A nanobody against a nuclear transport factor 2 family protein

The starting design is a nanobody modelled against a nuclear transport factor 2 family protein from Levilactobacillus, mainly along a helix near the target's N-terminus.

Target sequence: MDTNQLALIDCYQQLVTALTTQDICQLDRLLATTAELHLINGRTYTKYDWIDAIQNETLRYQACSTPDAPQLTMPRGTLQVQVKWQIQGNAARTDQQRLTFVQDCNSWRLLDQCPPVIPAIEKSD

Starting nanobody: QVQLQESGGGLVEAGGSLRLSCLGSGLTDSFVRMFWFRQAPGKEREFVASIDVRYGIANYADSVKGRFTISRDNAKNTVYLQMSSLKPEDTAVYYCPGLFSNGDGVWGQGTQVTVSS

Structure prediction before any mutation:
């Protein structure tokens, strides 16, 4: 078993705790400097806008699922998860999300959260 | 030198219960997270549960939520997996790796759990 998978799952589980408890100091440590949140409506939050949105409750993370098996292409790893959250005071919703992490010096950090990518299907007649 | 030894596996009928133990020796108090994984024949190893050592926060795979409980006895450096309402699909070798803060992991040899229908 690859120890990178253990460390990535650990980072994810710390991240879920930080998101759901609004632990701003931990979020600053767990998010990469260039981290971005991409919403399905095209809105993008940079790292500090993302953290601010959590702090002021524009984004309220309620729960995150156990991920599928991590997909590793070192130094990056991705997880597919369900996120239960409220956006701008609307009713809570559960969305499939892709999380991308990057490893630097044996330390994993979140690089982005975005809607999942639907593979293109090429048709020929 | 850190070593982990799983125990408590065996044969149990569907609907039954088992308690797995993971005994650490050496510097096991340096772990930041301890896990349970399982591997069924012909399948990839999959996450079952984990426990954060500092805060005791538990996480579970969706397939075991409500049926399995992970716990840690800090005084004995032991992690447990209490399994209930067991199903044949829970049949697997169960492993309890531990993770250090530097990203290194330690694995044991595993313990076989067999759930008969």
């Amino acid at each position: 078993m690859d120890t990178n998978q253990l460390a990535l799952i650990d980072c994810y589980q710390q991240l879920v705790t930080a998101l759901t408890t609004q632990d701003i100091c931990q979020l600053d440590r767990l998010l990469a400097t260039t981290a971005e949140l991409h919403l399905i409506n095209g809105r993008t939050y940079t790292k500090y806008d993302w953290i601010d949105a959590i702090q002021n409750e524009t984004l309220r993370y309620q729960a995150c699922s156990t991920p599928d098996a991590p997909q590793l292409t070192m130094p990056r790893g991705t997880l597919q998860v369900q996120v239960k959250w409220q956006i701008q005071g609307n009713a809570a919703r559960t969305d499939q999300q892709r999380l991308t992490f990057v490893q630097d010096c044996n330390s994993w950090r979140l690089l982005d959260q975005c809607p999942p990518v639907i593979p293109a299907i090429e048709k020929s007649d | 030198q850190v070593q982990l030894q799983e125990s408590g596996g065996g044969l149990v009928e569907a609907g039954g219960s088992l308690r797995l133990s993971c005994l650490g020796s050496g510097l096991t108090d340096s772990f930041v997270r301890m896990f349970w994984f399982r591997q069924a024949p012909g399948k990839e190893r999959e996450f079952v549960a984990s426990i954060d050592v500092r805060y005791g926060i538990a996480n579970y795979a969706d397939s075991v939520k409500g049926r399995f409980t992970i716990s840690r006895d800090n005084a004995k450096n032991t992690v447990y997996l209490q399994m209930s309402s067991l199903k044949p699909e829970d049949t697997a070798v169960y492993y309890c790796p531990g993770l250090f803060s530097n990203g290194d992991g330690v694995w044991g040899q595993g313990t076989q759990v067999t759930v008969s229908s």

Numbering runs sequentially along each chain, with no antibody scheme. The binder's Phe35, Phe37, Pro97, Leu99 and Trp107 gather around target Leu6, while its Arg33, Ser50 and Asn59 meet target Gln13. Arg33 also forms a salt bridge with target Asp10.

All structures and outcomes here come from comparing computed models, and none is measured. Each round mutates the baseline, the best binder so far, which changes only when a variant improves on it.

1. If the baseline acquires p.Arg33His + p.Phe35Leu, which way does predicted binding move? Far downward. In CDR1, Arg33 pairs with target Asp10 and hydrogen-bonds to Gln13, while Phe35 covers target Leu6 and Ile9. The variant cannot be placed reliably. Histidine is shorter and mostly uncharged, and leucine offers less surface than a ring, so either could be responsible.

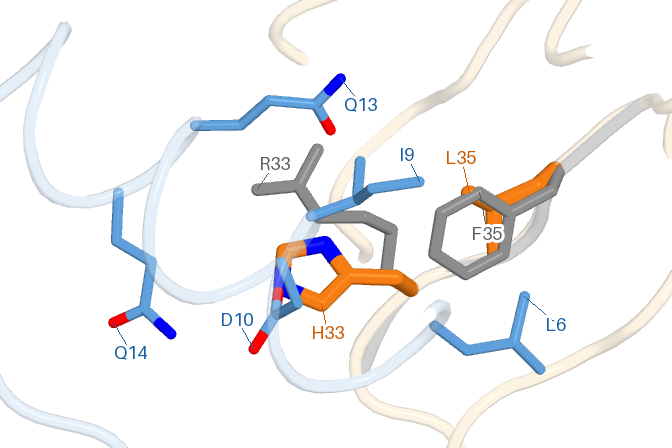
Binder p.Arg33His + p.Phe35Leu is overlaid on the earlier pose, with old side chains gray, new ones orange, and target Leu6, Ile9, Asp10, Gln13 and Gln14 blue. Here and below, any dashes link polar atoms that lie close in one sampled model; only those that persist from model to model count as bonds in the text.

2. Does p.Ser50Ala make the binder less effective in the model? Yes, much less. Ser50 in CDR2 hydrogen-bonds to target Gln13, and with alanine no dependable pose emerges. Only a hydroxyl is removed, which suggests that this small polar contact helps locate the binder.

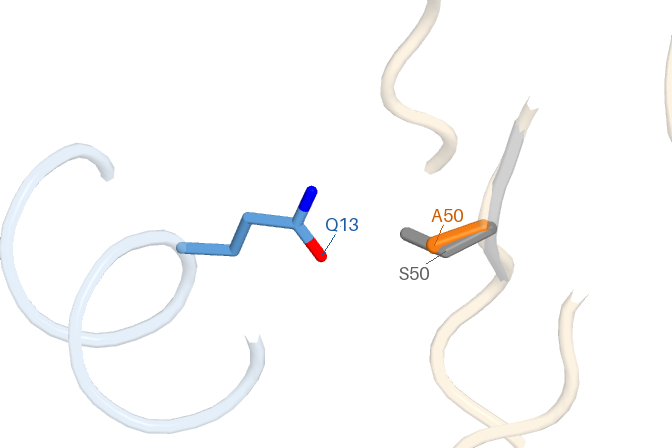
Binder p.Ser50Ala is overlaid on the earlier pose beside target Gln13.

3. Might p.Leu99Asn give a weaker predicted binder? Yes, a far weaker one. Leu99 in CDR3 rests against target Leu6, Ala7 and Asp10, whereas the variant's position is uncertain. Asparagine is similar in size but polar, and probably suits this largely nonpolar patch poorly.

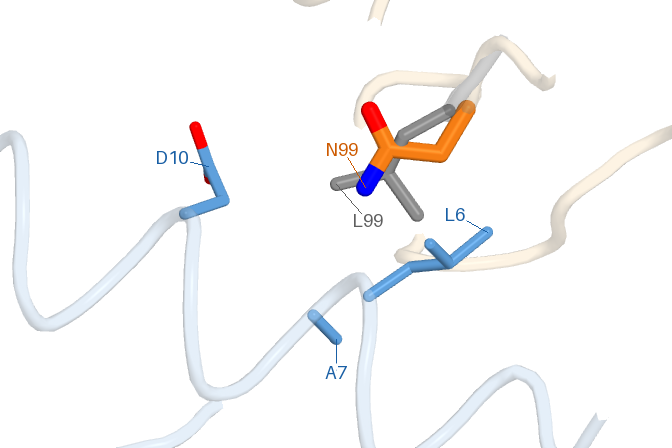
Binder p.Leu99Asn is overlaid on the earlier pose beside target Leu6, Ala7 and Asp10.

4. True or false: the p.Phe31Ile + p.Phe35Gly variant and the baseline are predicted to bind about equally? False; the variant is far worse. Phe31 in CDR1 has no lasting target contact, but glycine at 35 removes the ring covering target Leu6 and Ile9. The model finds no convincing arrangement. The missing ring is the likelier cause, though this pair cannot establish that.

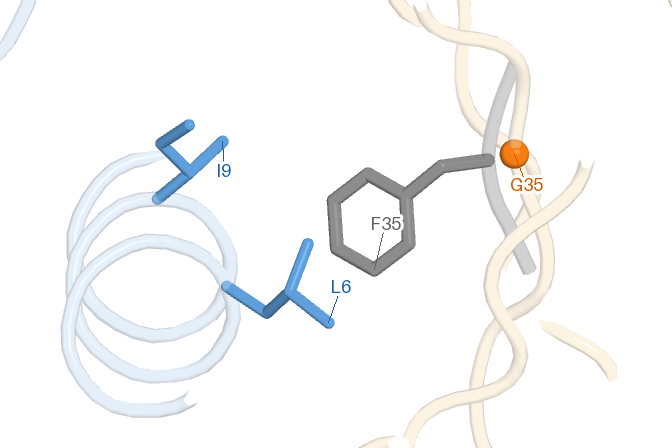
Binder p.Phe35Gly is overlaid on the earlier pose beside target Leu6 and Ile9.

5. Suppose the baseline takes on p.Phe35Ile + p.Leu99Gly: where does modelled binding go? Steeply down. Both original side chains lie against target Leu6, and the variant has no settled pose. Swapping one ring for a smaller branched group while deleting the other side chain plausibly leaves that leucine poorly covered.

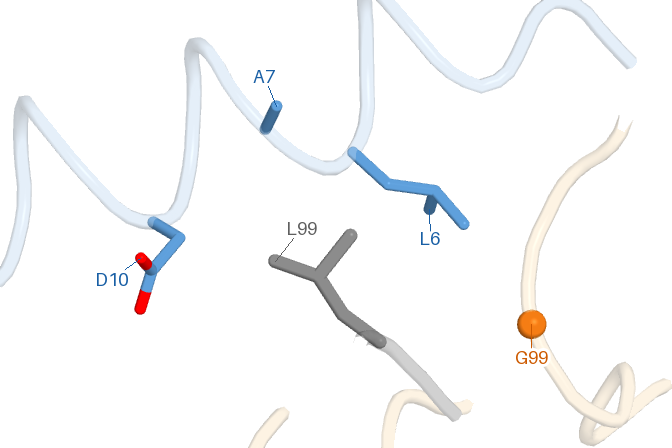
Binder p.Leu99Gly is overlaid on the earlier pose beside target Leu6, Ala7 and Asp10.

6. Does p.Tyr55Asp render the binder less effective in the prediction? No, more effective. Neither residue at this CDR2 position touches the target consistently, but neighboring Arg54 now forms a salt bridge with target Asp10. The binder's Asp52 also comes near Asp10, a normally unfavorable meeting of like charges. The benefit seems indirect, perhaps through a loop adjustment that presents Arg54. Asp55 joins the baseline.

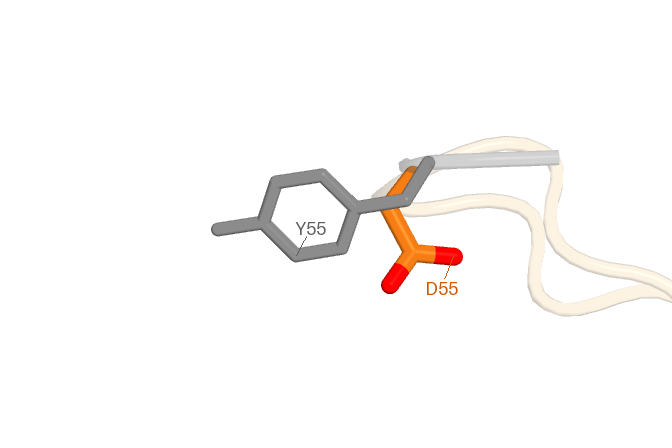
Binder p.Tyr55Asp is shown, with no target residue close enough to draw.

7. Would p.Asn59Thr + p.Leu99Val be expected to weaken binding? Yes, greatly. Asn59 in CDR2 lies against target Gln13, and Leu99 spans target Leu6, Ala7 and Asp10. The variant cannot be positioned with confidence. Both replacements branch close to the backbone and may fall short of those partners, but their effects cannot be separated.

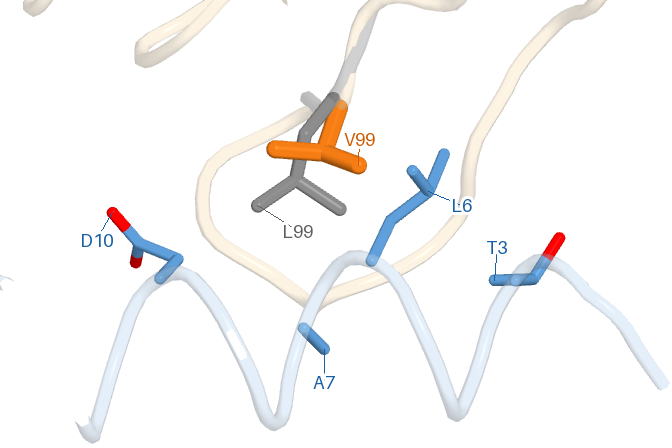
Binder p.Leu99Val is overlaid on the earlier pose beside target Thr3, Leu6, Ala7 and Asp10.

8. Is it true that p.Leu99Asp leaves predicted binding about the same? No; it is far worse. Leucine's contacts with target Leu6, Ala7 and Asp10 give way to an unresolved pose. As with asparagine, a nonpolar surface is lost, and the added negative charge probably also repels target Asp10.

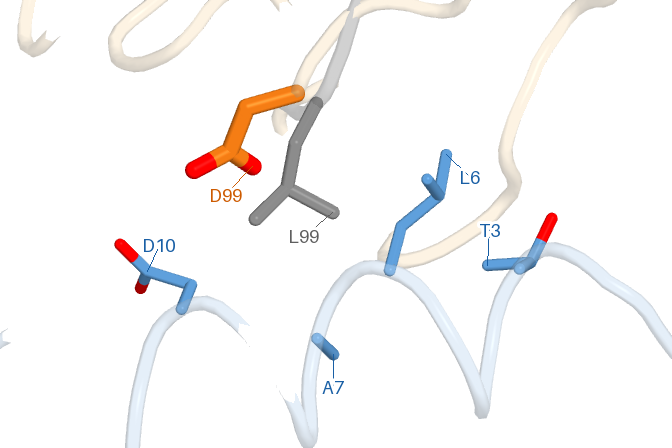
Binder p.Leu99Asp is overlaid on the earlier pose beside target Thr3, Leu6, Ala7 and Asp10.

9. If the baseline gains p.Asp104Tyr, which direction does computed binding take? Downward. This CDR3 position only grazes target Thr3, whether it holds aspartate or tyrosine. The large ring adds no real packing, and the contacts do not explain the decline.

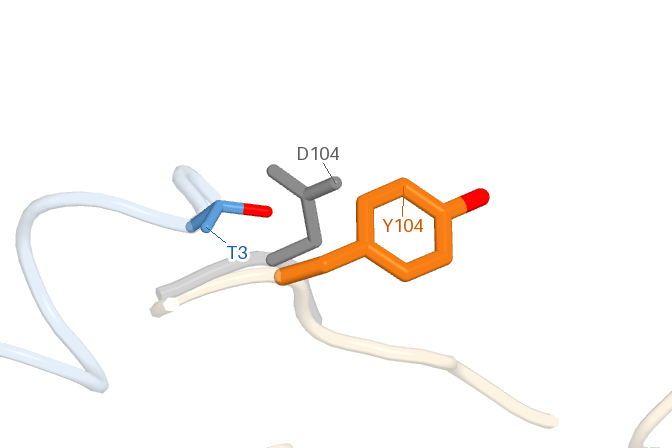
Binder p.Asp104Tyr is shown beside target Thr3.

10. Does p.Arg33His + p.Gly98Leu reduce the binder's predicted effectiveness? Yes, sharply. Arg33 engages target Asp10 and Gln13, while Gly98 in CDR3 just brushes target Leu6. No trustworthy pose remains. Histidine may lose the salt bridge, and leucine may crowd the loop. Both variants carrying His33 fare badly, but neither tests it alone.

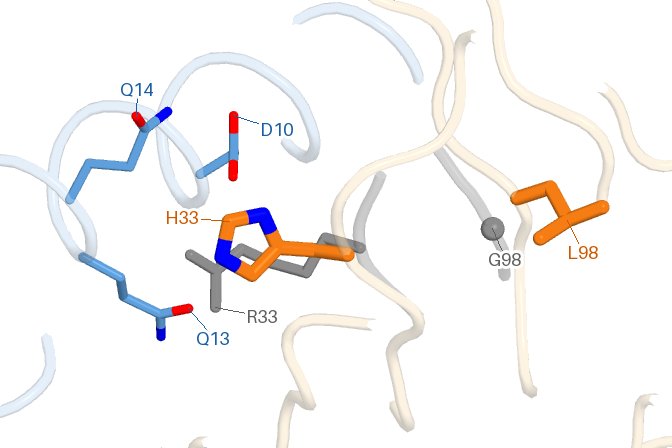
Binder p.Arg33His + p.Gly98Leu is overlaid on the earlier pose beside target Asp10, Gln13 and Gln14.

11. Could p.Pro97Ala + p.Gly103Asn make this a weaker binder in the model? Not weaker; stronger, in fact. In CDR3, Ala97 keeps proline's contact with target Leu6. Where Gly103 merely skims target Thr3, Asn103 leans on target Ala7 and hydrogen-bonds to the backbone of target Asn106. Framework Trp107 also gains a hydrogen bond to the backbone of target Met1. The new amide may anchor the loop, and removing proline may relax it, so neither takes sole credit. Both are carried forward.

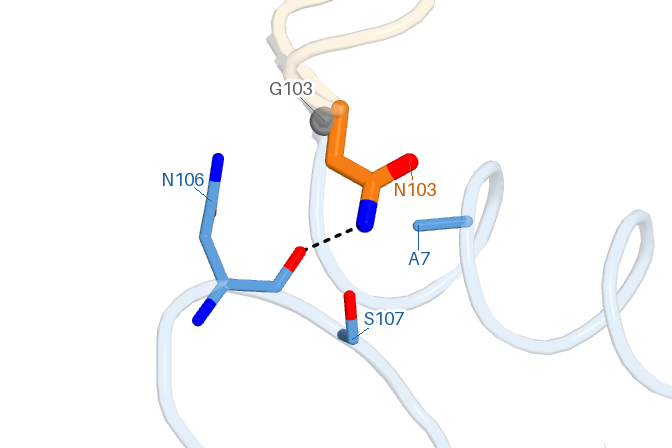
Binder p.Gly103Asn is shown beside target Ala7, Asn106 and Ser107.

12. True or false: the p.Arg54Lys variant is expected to match the baseline? False; it does worse. Arg54 pairs with target Asp10 and lies along Gln14, but lysine holds neither contact. The binder's Phe37 and Trp107 lose interactions with target Met1, although its Phe47 picks up target Ile9 and its Asp52 is no longer near target Asp10. Positive charge alone seems insufficient without arginine's reach and broad hydrogen-bonding tip.

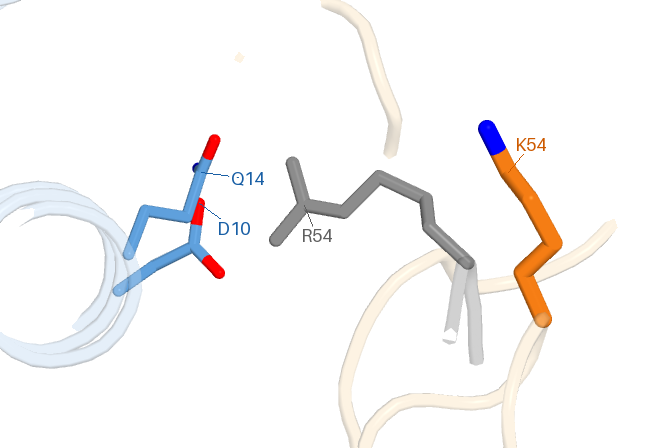
Binder p.Arg54Lys is shown beside target Asp10 and Gln14.

13. Were the baseline to acquire p.Phe35Leu alone, how would predicted binding move? Downward. Leucine touches target Asp10 in place of Leu6 and Ile9. The binder's Arg33 lets go of target Gln13 and loses its packing against Asp10, meeting Gln14 instead. New contacts from binder Phe47 to target Ile9 and binder Ser50 to target Asp10 do not compensate. The ring apparently both covers the nonpolar patch and keeps its neighbors aligned.

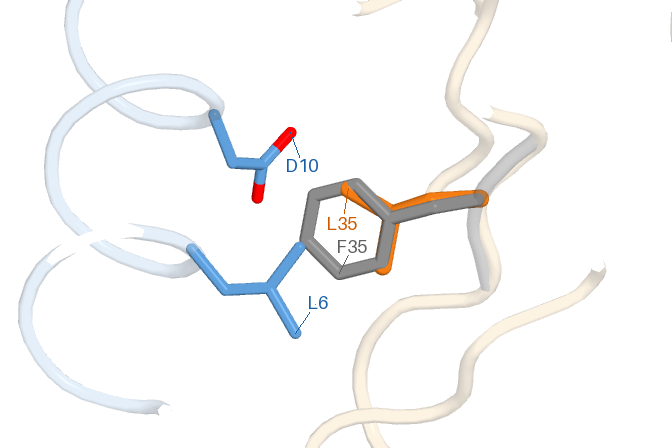
Binder p.Phe35Leu is shown beside target Leu6 and Asp10, with the old binder overlaid on the new pose.

14. Does p.Phe35Gly by itself leave the modelled binder less effective? Yes, far less. Glycine scarcely reaches target Leu6, and the binder shifts. Its Phe37 trades target Met1 and Ile9 for Gln5, and its Ser50 loses the hydrogen bond to target Gln13, while framework Arg45 and Phe47 take up target Met1 and Ile9. Glycine costs more than leucine, consistent with a need for bulk here.

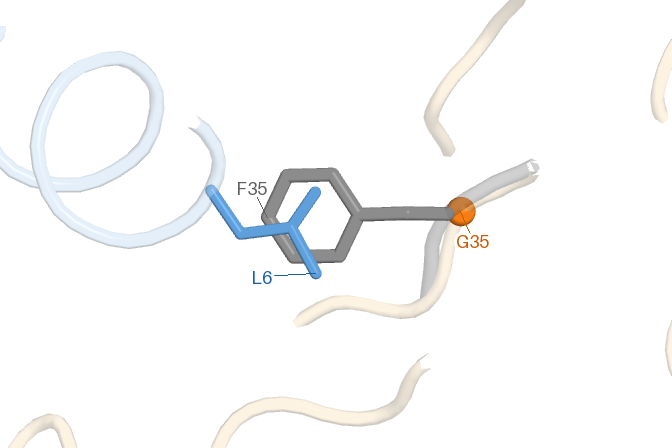
Binder p.Phe35Gly is shown beside target Leu6, with the old binder overlaid on the new pose.

15. Might p.Arg54Glu be predicted to bind more weakly? Yes, much more weakly. The salt bridge to target Asp10 and the contact with Gln14 disappear, and binder Phe37 and Trp107 again lose interactions with target Met1. Binder Arg45 and Phe47 gain target Met1 and Ile9, respectively. Glutamate probably costs more than lysine because it adds negative charge where binder Asp52 already faces target Asp10.

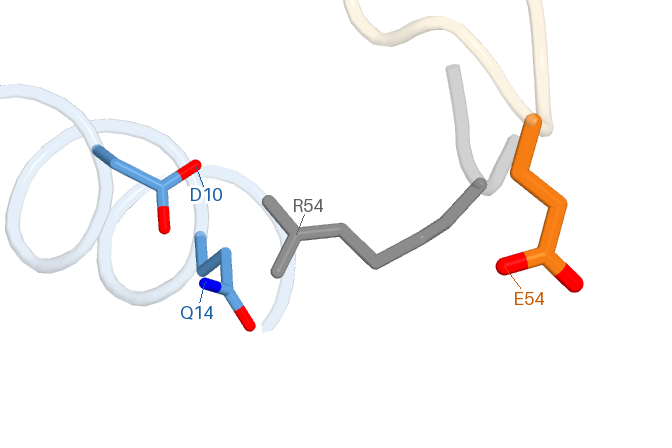
Binder p.Arg54Glu is shown beside target Asp10 and Gln14.

16. Is it true that p.Ala97Ile + p.Gly105Asn and the baseline are about equal in predicted binding? No; the variant is far worse. In CDR3, Ala97 sits against target Leu6 and Gly105 lightly touches target Thr3 and Leu6. With both enlarged, the binder's placement becomes unreliable. Crowding is plausible, as is the loss of glycine's flexibility, but neither mutation is isolated.

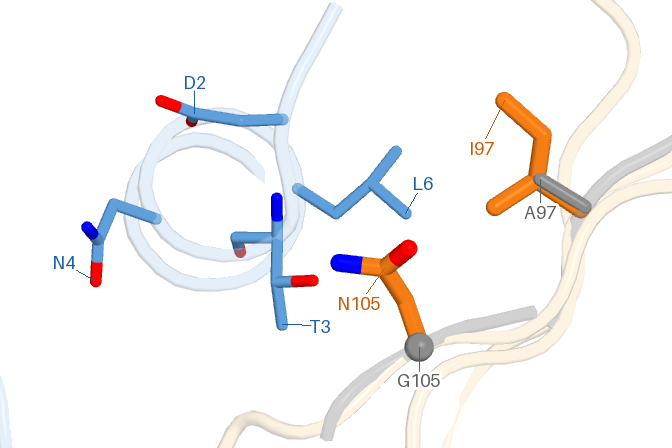
Binder p.Ala97Ile + p.Gly105Asn is overlaid on the earlier pose beside target Asp2, Thr3, Asn4 and Leu6.

17. If p.Phe35Leu + p.Asn59Leu enters the baseline, where does expected binding go? Far down. Phe35 covers target Leu6 and Ile9, Asn59 meets target Gln13, and the variant finds no clear pose. Leu35 alone does less harm on this same baseline, so Leu59 appears to add to the damage, perhaps by setting a nonpolar group against the target's amide.

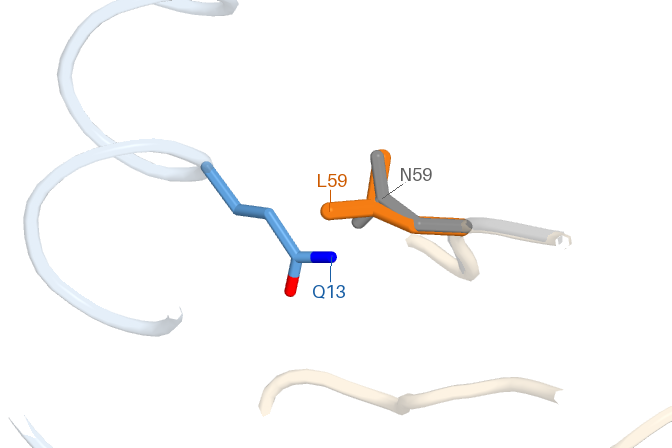
Binder p.Asn59Leu is overlaid on the earlier pose beside target Gln13.

18. Does p.Leu99Lys make the binder less effective in the model? Yes, by a wide margin. Lysine still contacts target Leu6, Ala7 and Asp10, and even adds a salt bridge with Asp10. The contacts around target Met1 and Ile9 rearrange as in round 15. These changes only partly explain so large a drop. Taken with asparagine and aspartate, the result suggests that a polar or charged group is costly to bury here.

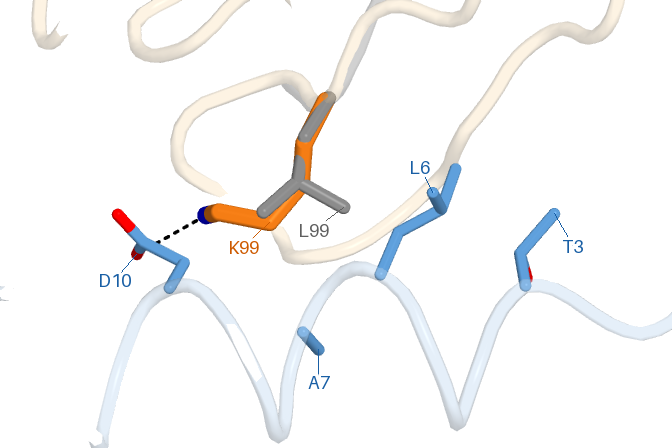
Binder p.Leu99Lys is shown beside target Thr3, Leu6, Ala7 and Asp10.

The best design overall comes from round 11 and carries p.Tyr55Asp + p.Pro97Ala + p.Gly103Asn. It is predicted to bind far better than the start, with a confidently modelled interface.

Final nanobody: QVQLQESGGGLVEAGGSLRLSCLGSGLTDSFVRMFWFRQAPGKEREFVASIDVRDGIANYADSVKGRFTISRDNAKNTVYLQMSSLKPEDTAVYYCAGLFSNNDGVWGQGTQVTVSS

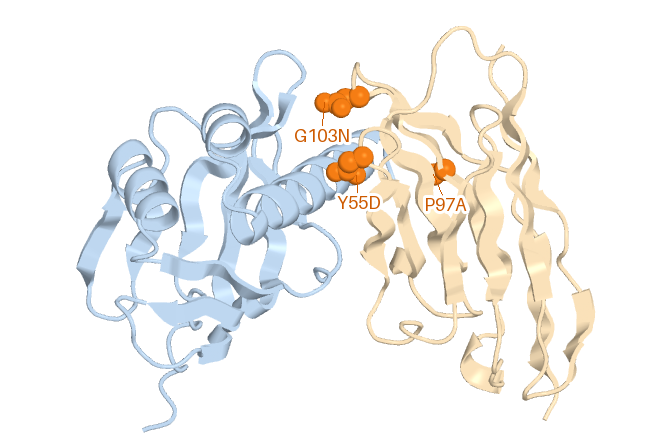
The whole final complex shows the target in pale blue, the binder in pale orange, and the side chains that differ from the start as orange spheres.

What, then, does this target want? The predictions favor close nonpolar cover for target Leu6, Ala7 and Ile9: an aromatic ring at binder position 35 and leucine at 99, alongside the untested Phe37 and Trp107. For target Asp10 and Gln13, they favor arginine at binder 54 and a serine hydroxyl at 50. Arg33 and Asn59 also look worth keeping, though they change only in combination. Asp55 appears to help indirectly, and the pairing of Ala97 with Asn103 extends the interface to the target's Asn106 backbone.

The models argue against shrinking binder position 35, making 99 polar or charged, placing lysine or glutamate at 54, or putting tyrosine at 104. Adding bulk at 97, 98 or 105 looks risky, on evidence from paired mutations only. Even a new salt bridge is not predicted to pay when it comes at the price of a well-fitted nonpolar side chain.